The target was the cytotoxic translational repressor of a toxin-antitoxin stability system from Archaea.

Target sequence: MKLEIREGAVEDLKQLDKTIQKQVRDEIRELKHGPLGENTSLLSKQGLEVFRLKLKNNDELDHRVFFNLDGDTVVILGVEHRDNAYTQESIEKIKSRN

Starting minibinder sequence: QSEAQRERMFRSAFRYMREETARILRETSDPEVLRLGRELYPLLEEGEQDPRLAPFFNEWSDRFVVVLRKFREEMARLQ

This is the structural model for those sequences.
């Protein structure tokens, strides 16, 4: 699969600590090999329907990557820390990029 | 609208993963990858055929998750 990162998701990544950002980017690249798995689920909330990748490795990495599929392309819509991932603000933000 | 989009999303993902698993099964000689891939393939077929029921809500999705995890672990071991 091809990988596309929305401009807003690039900005989300840039705000992460450098070590965390590298880990998240590595996990995002792995989606090209298979988007479904034990850490992928559907988010269906407030009219938004997208895939969500749960990233948890330690206390510092506890993030969600929102993505969708467009033909043969994985489209990264956003990255949020667990604590902010499902707020109305975050949902509306991801909807605007979808 | 949203249900049809959701089904298309899952169907496309299951199809991609099924096709990739088939390629791996043709190319590998490792007995554990073969065993796990042969178990994984029909689960991916079922998800492709009925994406509404497959990944998130029943005993099938638990089995899928376990088999997929083990398959990926064995693939990583070979690298």
């Amino acid at each position: 699969m091809k990988l596309e990162i929305r401009e807003g998701a690039v900005e989300d990544l840039k705000q992460l600590d450098k070590t965390i950002q590298k880990q998240v980017r590595d996990e995002i690249r792995e989606l090209k090999h298979g988007p479904l798995g034990e850490n992928t689920s559907l988010l269906s909330k407030q009219g938004l329907e997208v895939f969500r990748l749960k990233l948890k490795n330690n206390d510092e990495l506890d993030h969600r990557v929102f993505f969708n599929l467009d033909g043969d392309t994985v489209v990264i819509l956003g990255v949020e820390h667990r604590d902010n991932a499902y707020t109305q603000e975050s949902i509306e933000k991801i909807k605007s990029r979808n | 609208q949203s249900e049809a989009q959701r089904e298309r999303m899952f169907r496309s993902a299951f199809r991609y993963m099924r096709e990739e698993t088939a390629r791996i099964l043709r190319e590998t000689s490792d007995p554990e990858v073969l065993r796990l891939g042969r178990e994984l393939y029909p689960l991916l077929e079922e998800g492709e055929q009925d994406p509404r029921l497959a990944p998130f809500f029943n005993e099938w999705s638990d089995r899928f998750v376990v088999v997929l995890r083990k398959f990926r672990e064995e693939m990583a071991r070979l690298q």

All structures and effects on binding were predicted by computation, and none was measured.

## Mutant 1

F56->T and R69->K changed helix 3 of the starting binder, which served as the first reference. It could not be placed reliably on the target, so none of its residues had known contacts. With both mutations present, the binder's predicted hold on the target loosened. Its placement stayed uncertain, leaving no structural explanation.

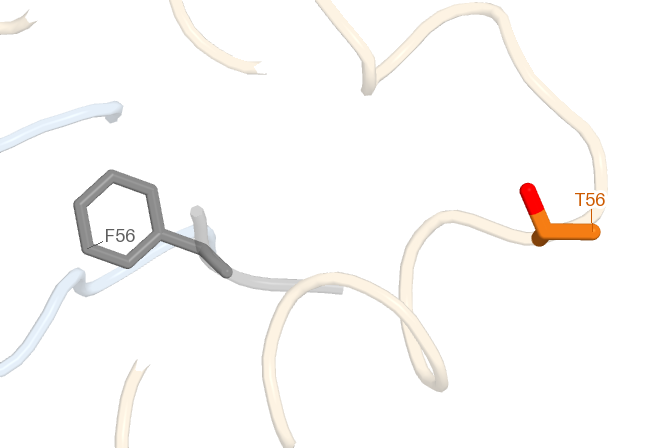
F56->T, with the old binder laid onto the new pose, the old side chain gray and the new orange; target residues, blue in close-ups, are too distant to appear. Here and below, any dashes link polar atoms that lie close in one sampled model; the text follows the consensus of the predictions, so the two can differ.

## Mutant 2

A13->F and M17->V put a ring and a branched side chain into helix 1, while F56->S removed a ring from helix 3. Applied together, they yielded a looser predicted binder. No dependable binding mode emerged, and the three effects could not be separated.

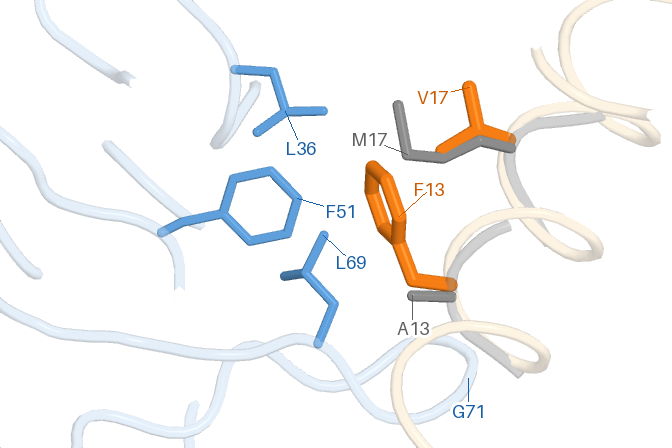
A13->F and M17->V near target L36, F51, L69 and G71, with the old binder laid onto the new pose.

## Mutant 3

F56->T alone exchanged an aromatic side chain for a small polar one. When it was introduced into the reference, predicted binding weakened. The complex remained unresolved, but all three mutants lacking binder F56 had fared worse, suggesting that its ring was useful.

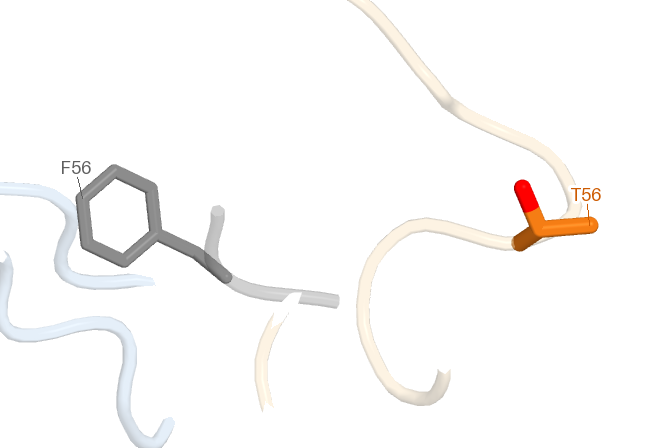
F56->T, with the old binder laid onto the new pose and no target residue close enough to draw.

## Mutant 4

S2->R added a positive charge to the binder's N-terminal loop. With it engineered in, the target was predicted to find the binder an essentially unchanged partner, still without a settled position. The mutation was not kept.

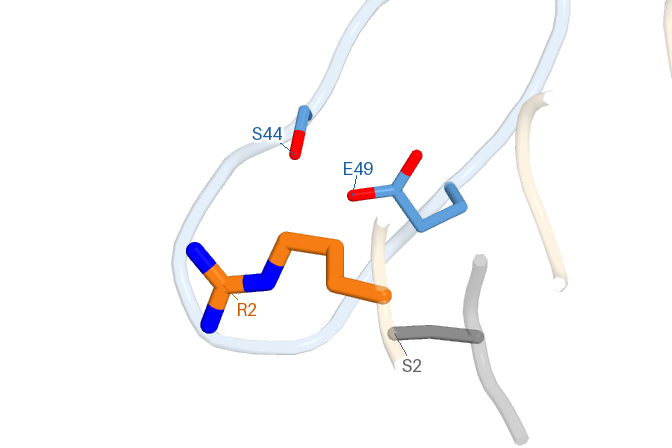
S2->R beside target S44 and E49.

## Mutant 5

Y16->D replaced a large aromatic residue in helix 1 with a short acidic one. Provided it was present, the binder's modelled hold loosened. There were no trustworthy contacts to inspect, though aspartate's poor helix propensity and small nonpolar surface were plausible causes.

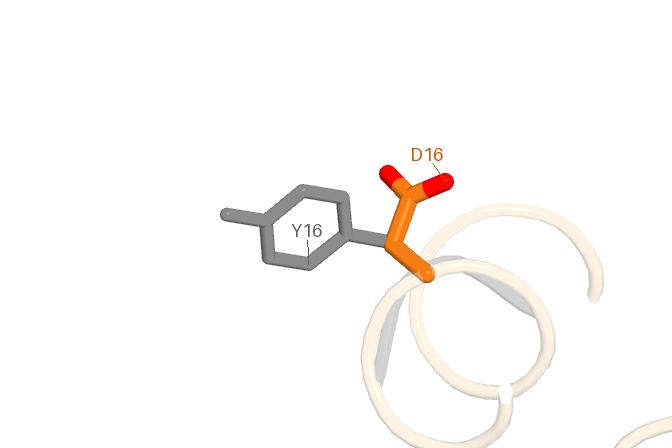
Y16->D, with the old binder laid onto the new pose and no target residue close enough to draw.

## Mutant 6

R72->H shortened a helix 3 side chain and removed most of its charge. Applied to the reference, it yielded a binder expected to be looser. The model was too uncertain to show why.

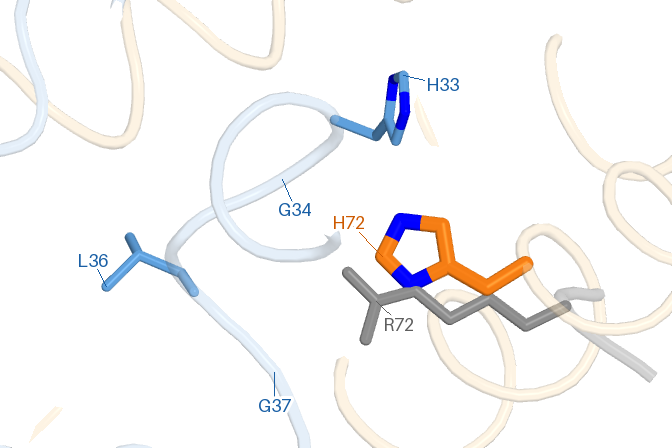
R72->H near target H33, G34, L36 and G37.

## Mutant 7

A13->W swapped a methyl group in helix 1 for the largest side chain. When it was introduced, computed binding weakened, again without a credible arrangement of the two proteins. Together with mutant 2, this hinted that binder position 13 had little room for a ring.

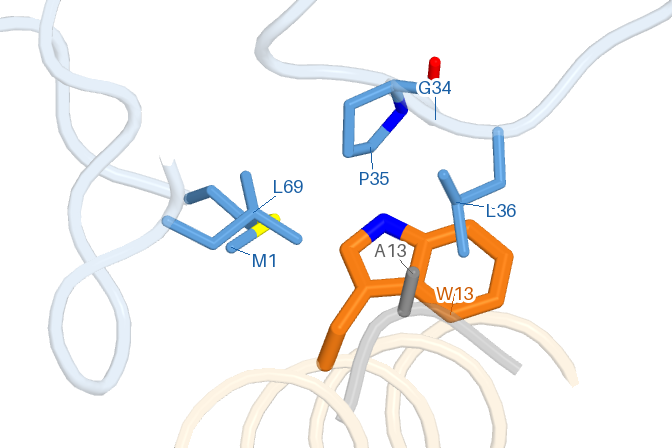
A13->W near target M1, G34, P35, L36 and L69.

## Mutant 8

M9->H replaced a flexible hydrophobic chain in helix 1 with a polar ring. Once it was engineered in, the target was expected to find the binder a looser partner. The geometry remained too doubtful to supply a reason, and the starting design stayed the reference.

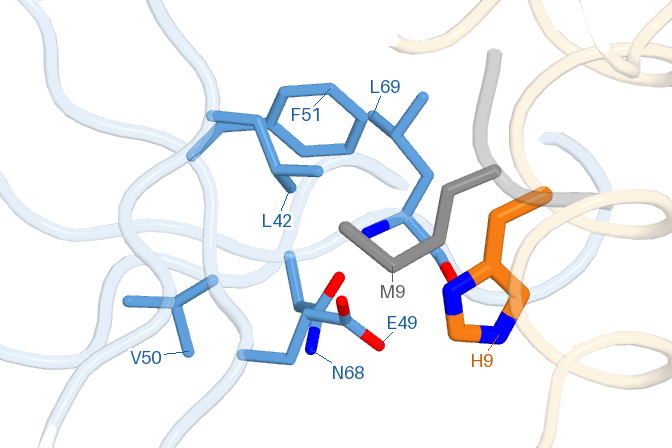
M9->H near target L42, E49, V50, F51, N68 and L69.

## Mutant 9

F10->Y added a hydroxyl to one helix 1 ring, and Y16->W enlarged another. Neither old residue had established contacts. Provided both mutations were present, the predicted hold tightened, and this mutant became the reference.

The binder now took up a well-defined position. Its Y10 lay against target L36, L42 and F51, a hydrophobic patch formed by a loop and strands, while its W16 covered target M1, H33, G34 and P35. Broad rings suit glycine and proline surfaces, which they can approach closely. The two aromatics probably anchored helix 1, but neither mutation could be credited alone.

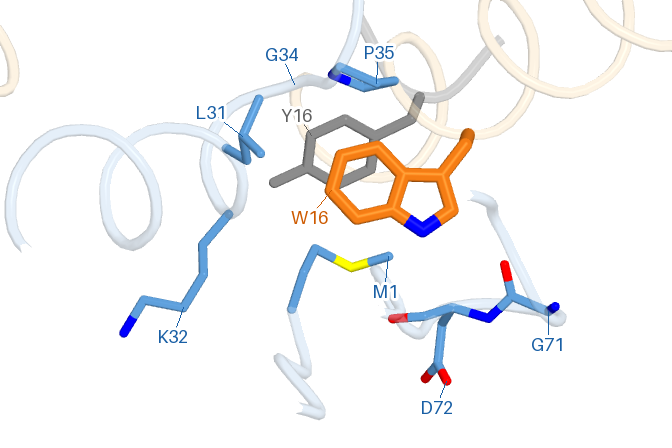
Y16->W near target M1, L31, K32, G34, P35, G71 and D72.

## Mutant 10

R6->Y changed a helix 1 residue that touched target L42, and R69->Y changed a helix 3 residue that formed a salt bridge with target E38. Applied to the new reference, the pair yielded a looser predicted binder. The defined binding mode disappeared. Removing two positive charges near acidic target residues may have mattered, but the individual effects were unknown.

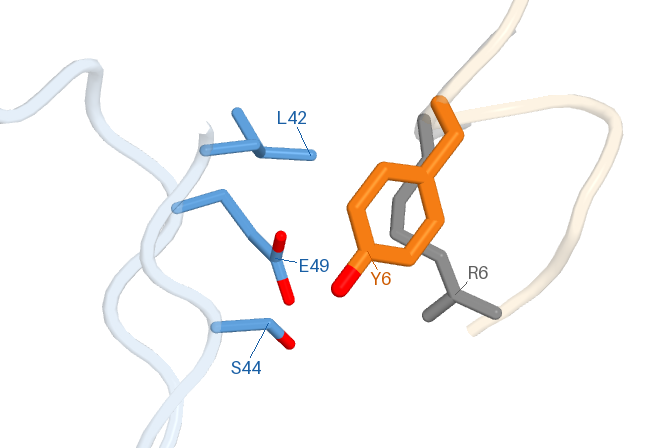
R6->Y near target L42, S44 and E49.

## Mutant 11

W16->S removed the ring lying over target M1, H33, G34 and P35, while M17->F altered its neighbour, which touched target G34, P35 and L36. When both were introduced, modelled binding weakened. The binder no longer settled in one place, suggesting that a new ring at position 17 could not make up for the one lost at 16.

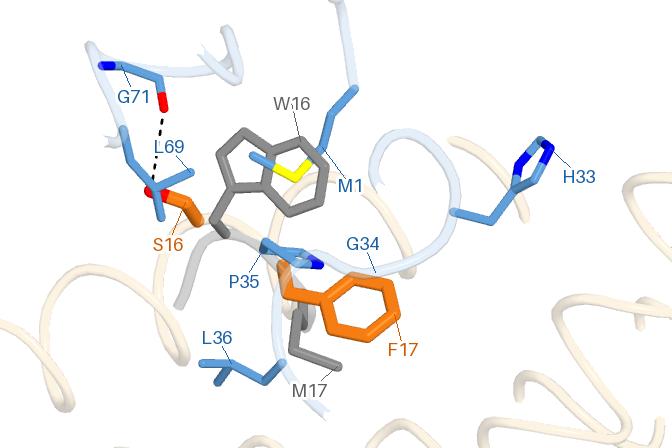
W16->S and M17->F near target M1, H33, G34, P35 and L36.

## Mutant 12

Q1->R, R6->K and M9->R came together. Binder Q1 had no lasting contact, R6 touched target L42, and M9 rested on target L42, E49, V50 and F51. With all three engineered in, the target was predicted to find the binder a looser partner. Reliable placement was lost. Forcing a charge onto a largely hydrophobic strand surface made M9->R the likeliest cause, consistent with mutant 8, although it was not tested alone.

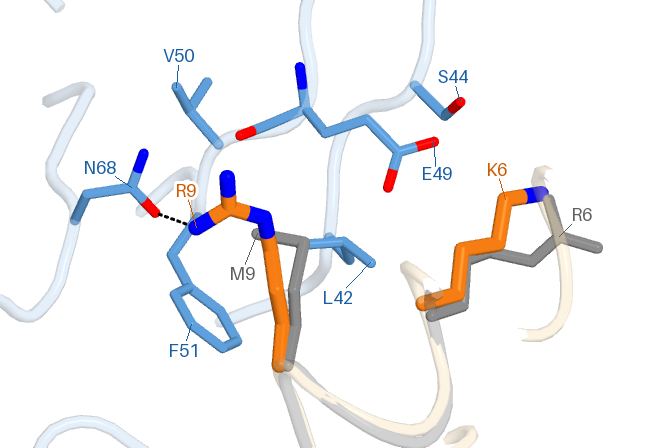
M9->R and R6->K near target L42, S44, E49, V50, F51 and N68.

## Mutant 13

Q5->K changed a helix 1 residue touching target E49, and P42->E changed a helix 2 residue with no persistent target contact. With both present, the predicted hold stayed about the same, and neither was kept. Binder K5 still touched target E49 without forming a salt bridge, and binder E42 remained unengaged. The bridge from binder R69 to target E38 vanished, apparently at little cost.

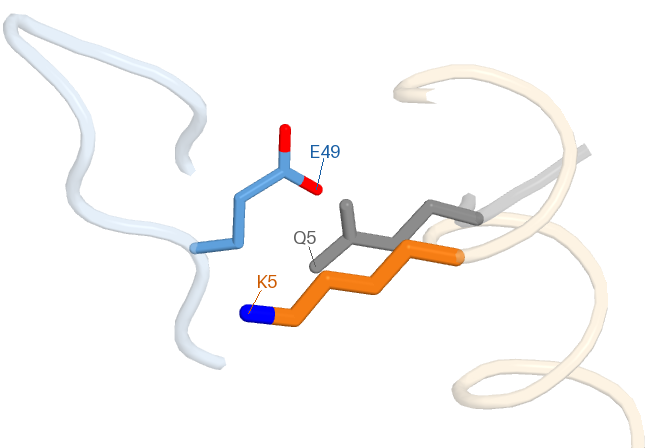
Q5->K beside target E49.

## Mutant 14

Q79->N shortened the binder's last residue, which had no regular partner on the target. Applied to the reference, it yielded a binder predicted to be roughly equivalent, and was set aside. N79 found no partner either. Binder R69 again lost its bridge to target E38, further evidence that this pairing was dispensable.

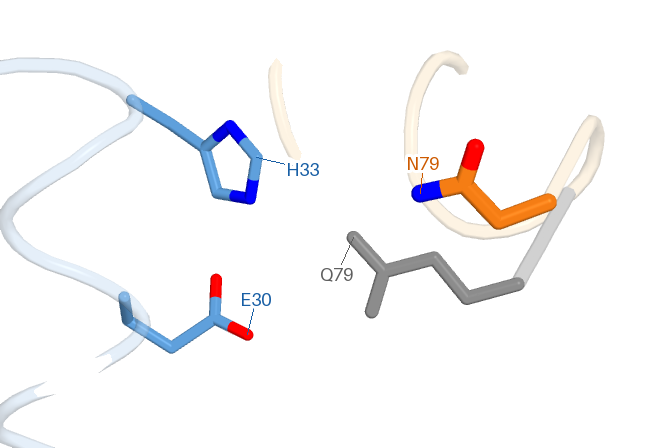
Q79->N with target E30 and H33.

## Mutant 15

M17->Y changed the helix 1 residue lying against target G34, P35 and L36. When it was introduced, predicted binding improved, and the mutant became the reference.

Y17 kept those contacts and added a hydrogen bond to the backbone of target L36. The binder also shifted: its M9 left target L42 and reached target N68, its S12 met target L69, and its Y10 and F14 parted from target L36. Tyrosine probably suited this loop because it could both cover the surface and bond to exposed backbone.

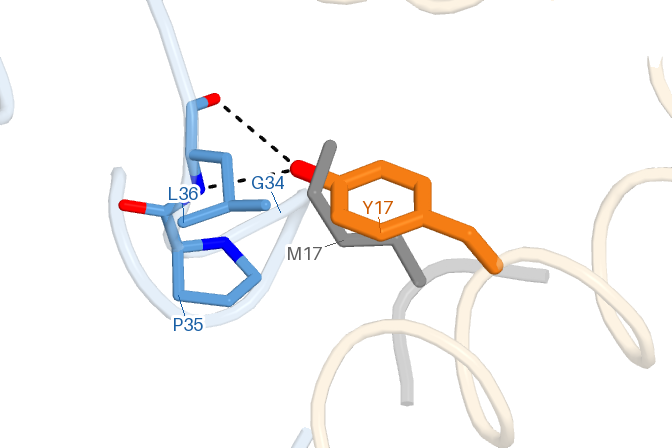
M17->Y against target G34, P35 and L36.

## Mutant 16

Y17->M removed that ring and its hydrogen bond, while R72->K changed a helix 3 residue that only grazed target H33 and G34. With both engineered in, the target was predicted to find the binder a far looser partner.

M17 still touched target G34, P35 and L36, and binder K72 brushed target H33, G34 and L36. The binder moved, regaining contacts with target L36, L42 and E49 but giving up those with N68 and L69. Undoing the previous gain probably explained part of this large loss, and the faint contacts at position 72 did not reveal lysine's share.

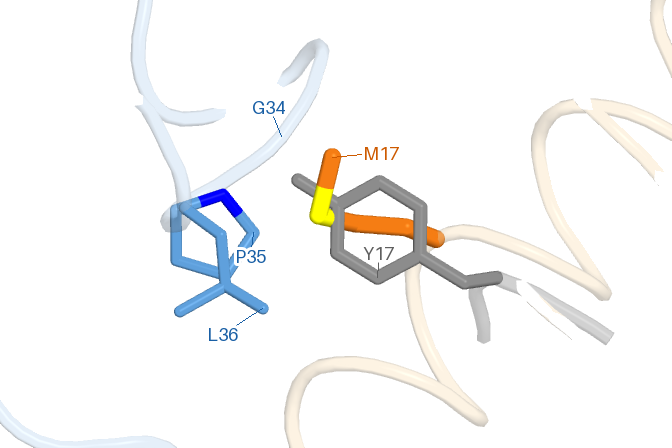
Y17->M against target G34, P35 and L36.

## Mutant 17

Y17->D put a short acid in place of the tyrosine covering target G34, P35 and L36. Provided it was present, the computed hold loosened. D17 preserved a hydrogen bond to the backbone of target L36 but lost target P35, and the binder shifted away from target N68 and L69. The hydrogen bond thus seemed insufficient without the ring's broad contact.

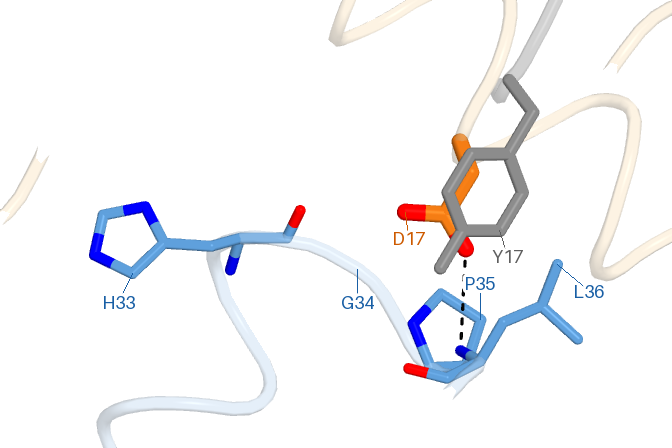
Y17->D near target H33, G34, P35 and L36.

## Mutant 18

R6->Y, now alone, replaced an arginine that in this reference touched target L42 and E49 and formed a salt bridge with the latter. Applied to this binder, it yielded a tighter predicted binder, which became the reference.

Y6 kept both neighbours, and its backbone hydrogen-bonded to target E49. Binder Y10 regained target L36 and bonded to the backbone of target L42, and binder Q5 met target E49, although binder S12 left target L69. Better seating of helix 1 apparently outweighed the lost salt bridge. This cast suspicion on R69->Y in mutant 10, though that binder also differed at position 17.

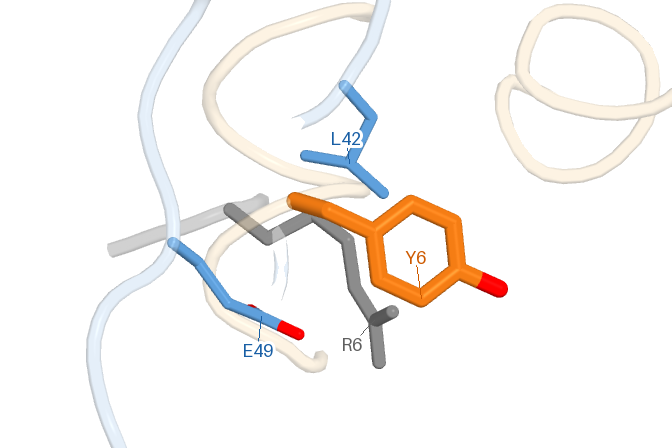
R6->Y against target L42 and E49.

## Mutant 19

W16->Y, Y17->M and F71->H came together. Binder W16 touched target M1, H33 and G34, binder Y17 covered target G34, P35 and L36 and bonded to the backbone there, and F71 in helix 3 had no stable target contact. When all three were introduced, predicted binding improved, and they were kept.

The binder shifted so that its Y16 spanned target M1, G34, P35 and L36, while its M17 touched only target L36. Binder R8 gained a salt bridge to target D70, Y10 a hydrogen bond to target E49, and S12 a contact with target L69. In exchange, binder Q5 left target E49, and binder Y6 lost target L42 and its backbone bond to target E49. Y16 may have taken over the loop coverage of Y17, making methionine acceptable here despite mutant 16. No mutation was isolated, however, and H71 made no contact that would explain a role.

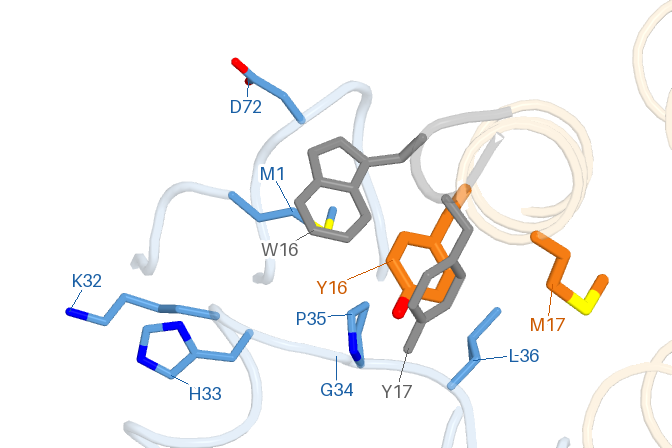
W16->Y and Y17->M near target M1, H33, G34, P35 and L36.

## The final design

Mutant 19 was the best design overall: QSEAQYERMYRSAFRYMREETARILRETSDPEVLRLGRELYPLLEEGEQDPRLAPFFNEWSDRFVVVLRKHREEMARLQ

It was predicted to bind far better than the start, through a well-defined interface. Since positions 16 and 17 had returned to their original residues, it differed only by R6->Y, F10->Y and F71->H.

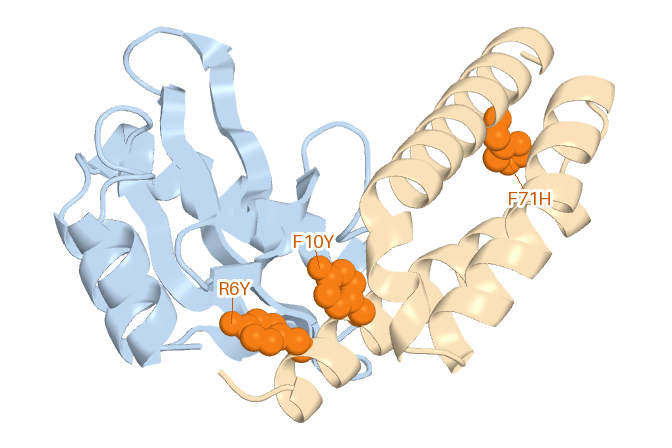
The final complex, with the target pale blue, the binder pale orange and side chains that differ from the start as orange spheres.

The predictions favored a binder whose helix 1 laid aromatic and hydrophobic side chains across the target's strands and adjoining loop. Tyrosines at binder positions 6 and 10 combined packing with hydrogen bonds, to the backbone of target G47 and to target E49 respectively. Position 9 suited a flexible nonpolar chain against target E49, F51 and N68, and position 13 a small one against target F51. The target's G34 to L36 loop was best served by an aromatic residue at binder position 16, with tyrosine at 17 beside W16, or methionine beside Y16.

Helix 3 supplied hydrophobic support, with F57 on target L42 and F51, F64 on target L36, and V65 on target G37 and E38. Binder R8 and R72 paired with target D70 and E38, and binder S12 bonded to the backbone of target G71. In the binder, the predictions argued against polar or charged residues at 9, bulky rings at 13, small polar residues at 16 or 56, aspartate at 17, and replacing R72.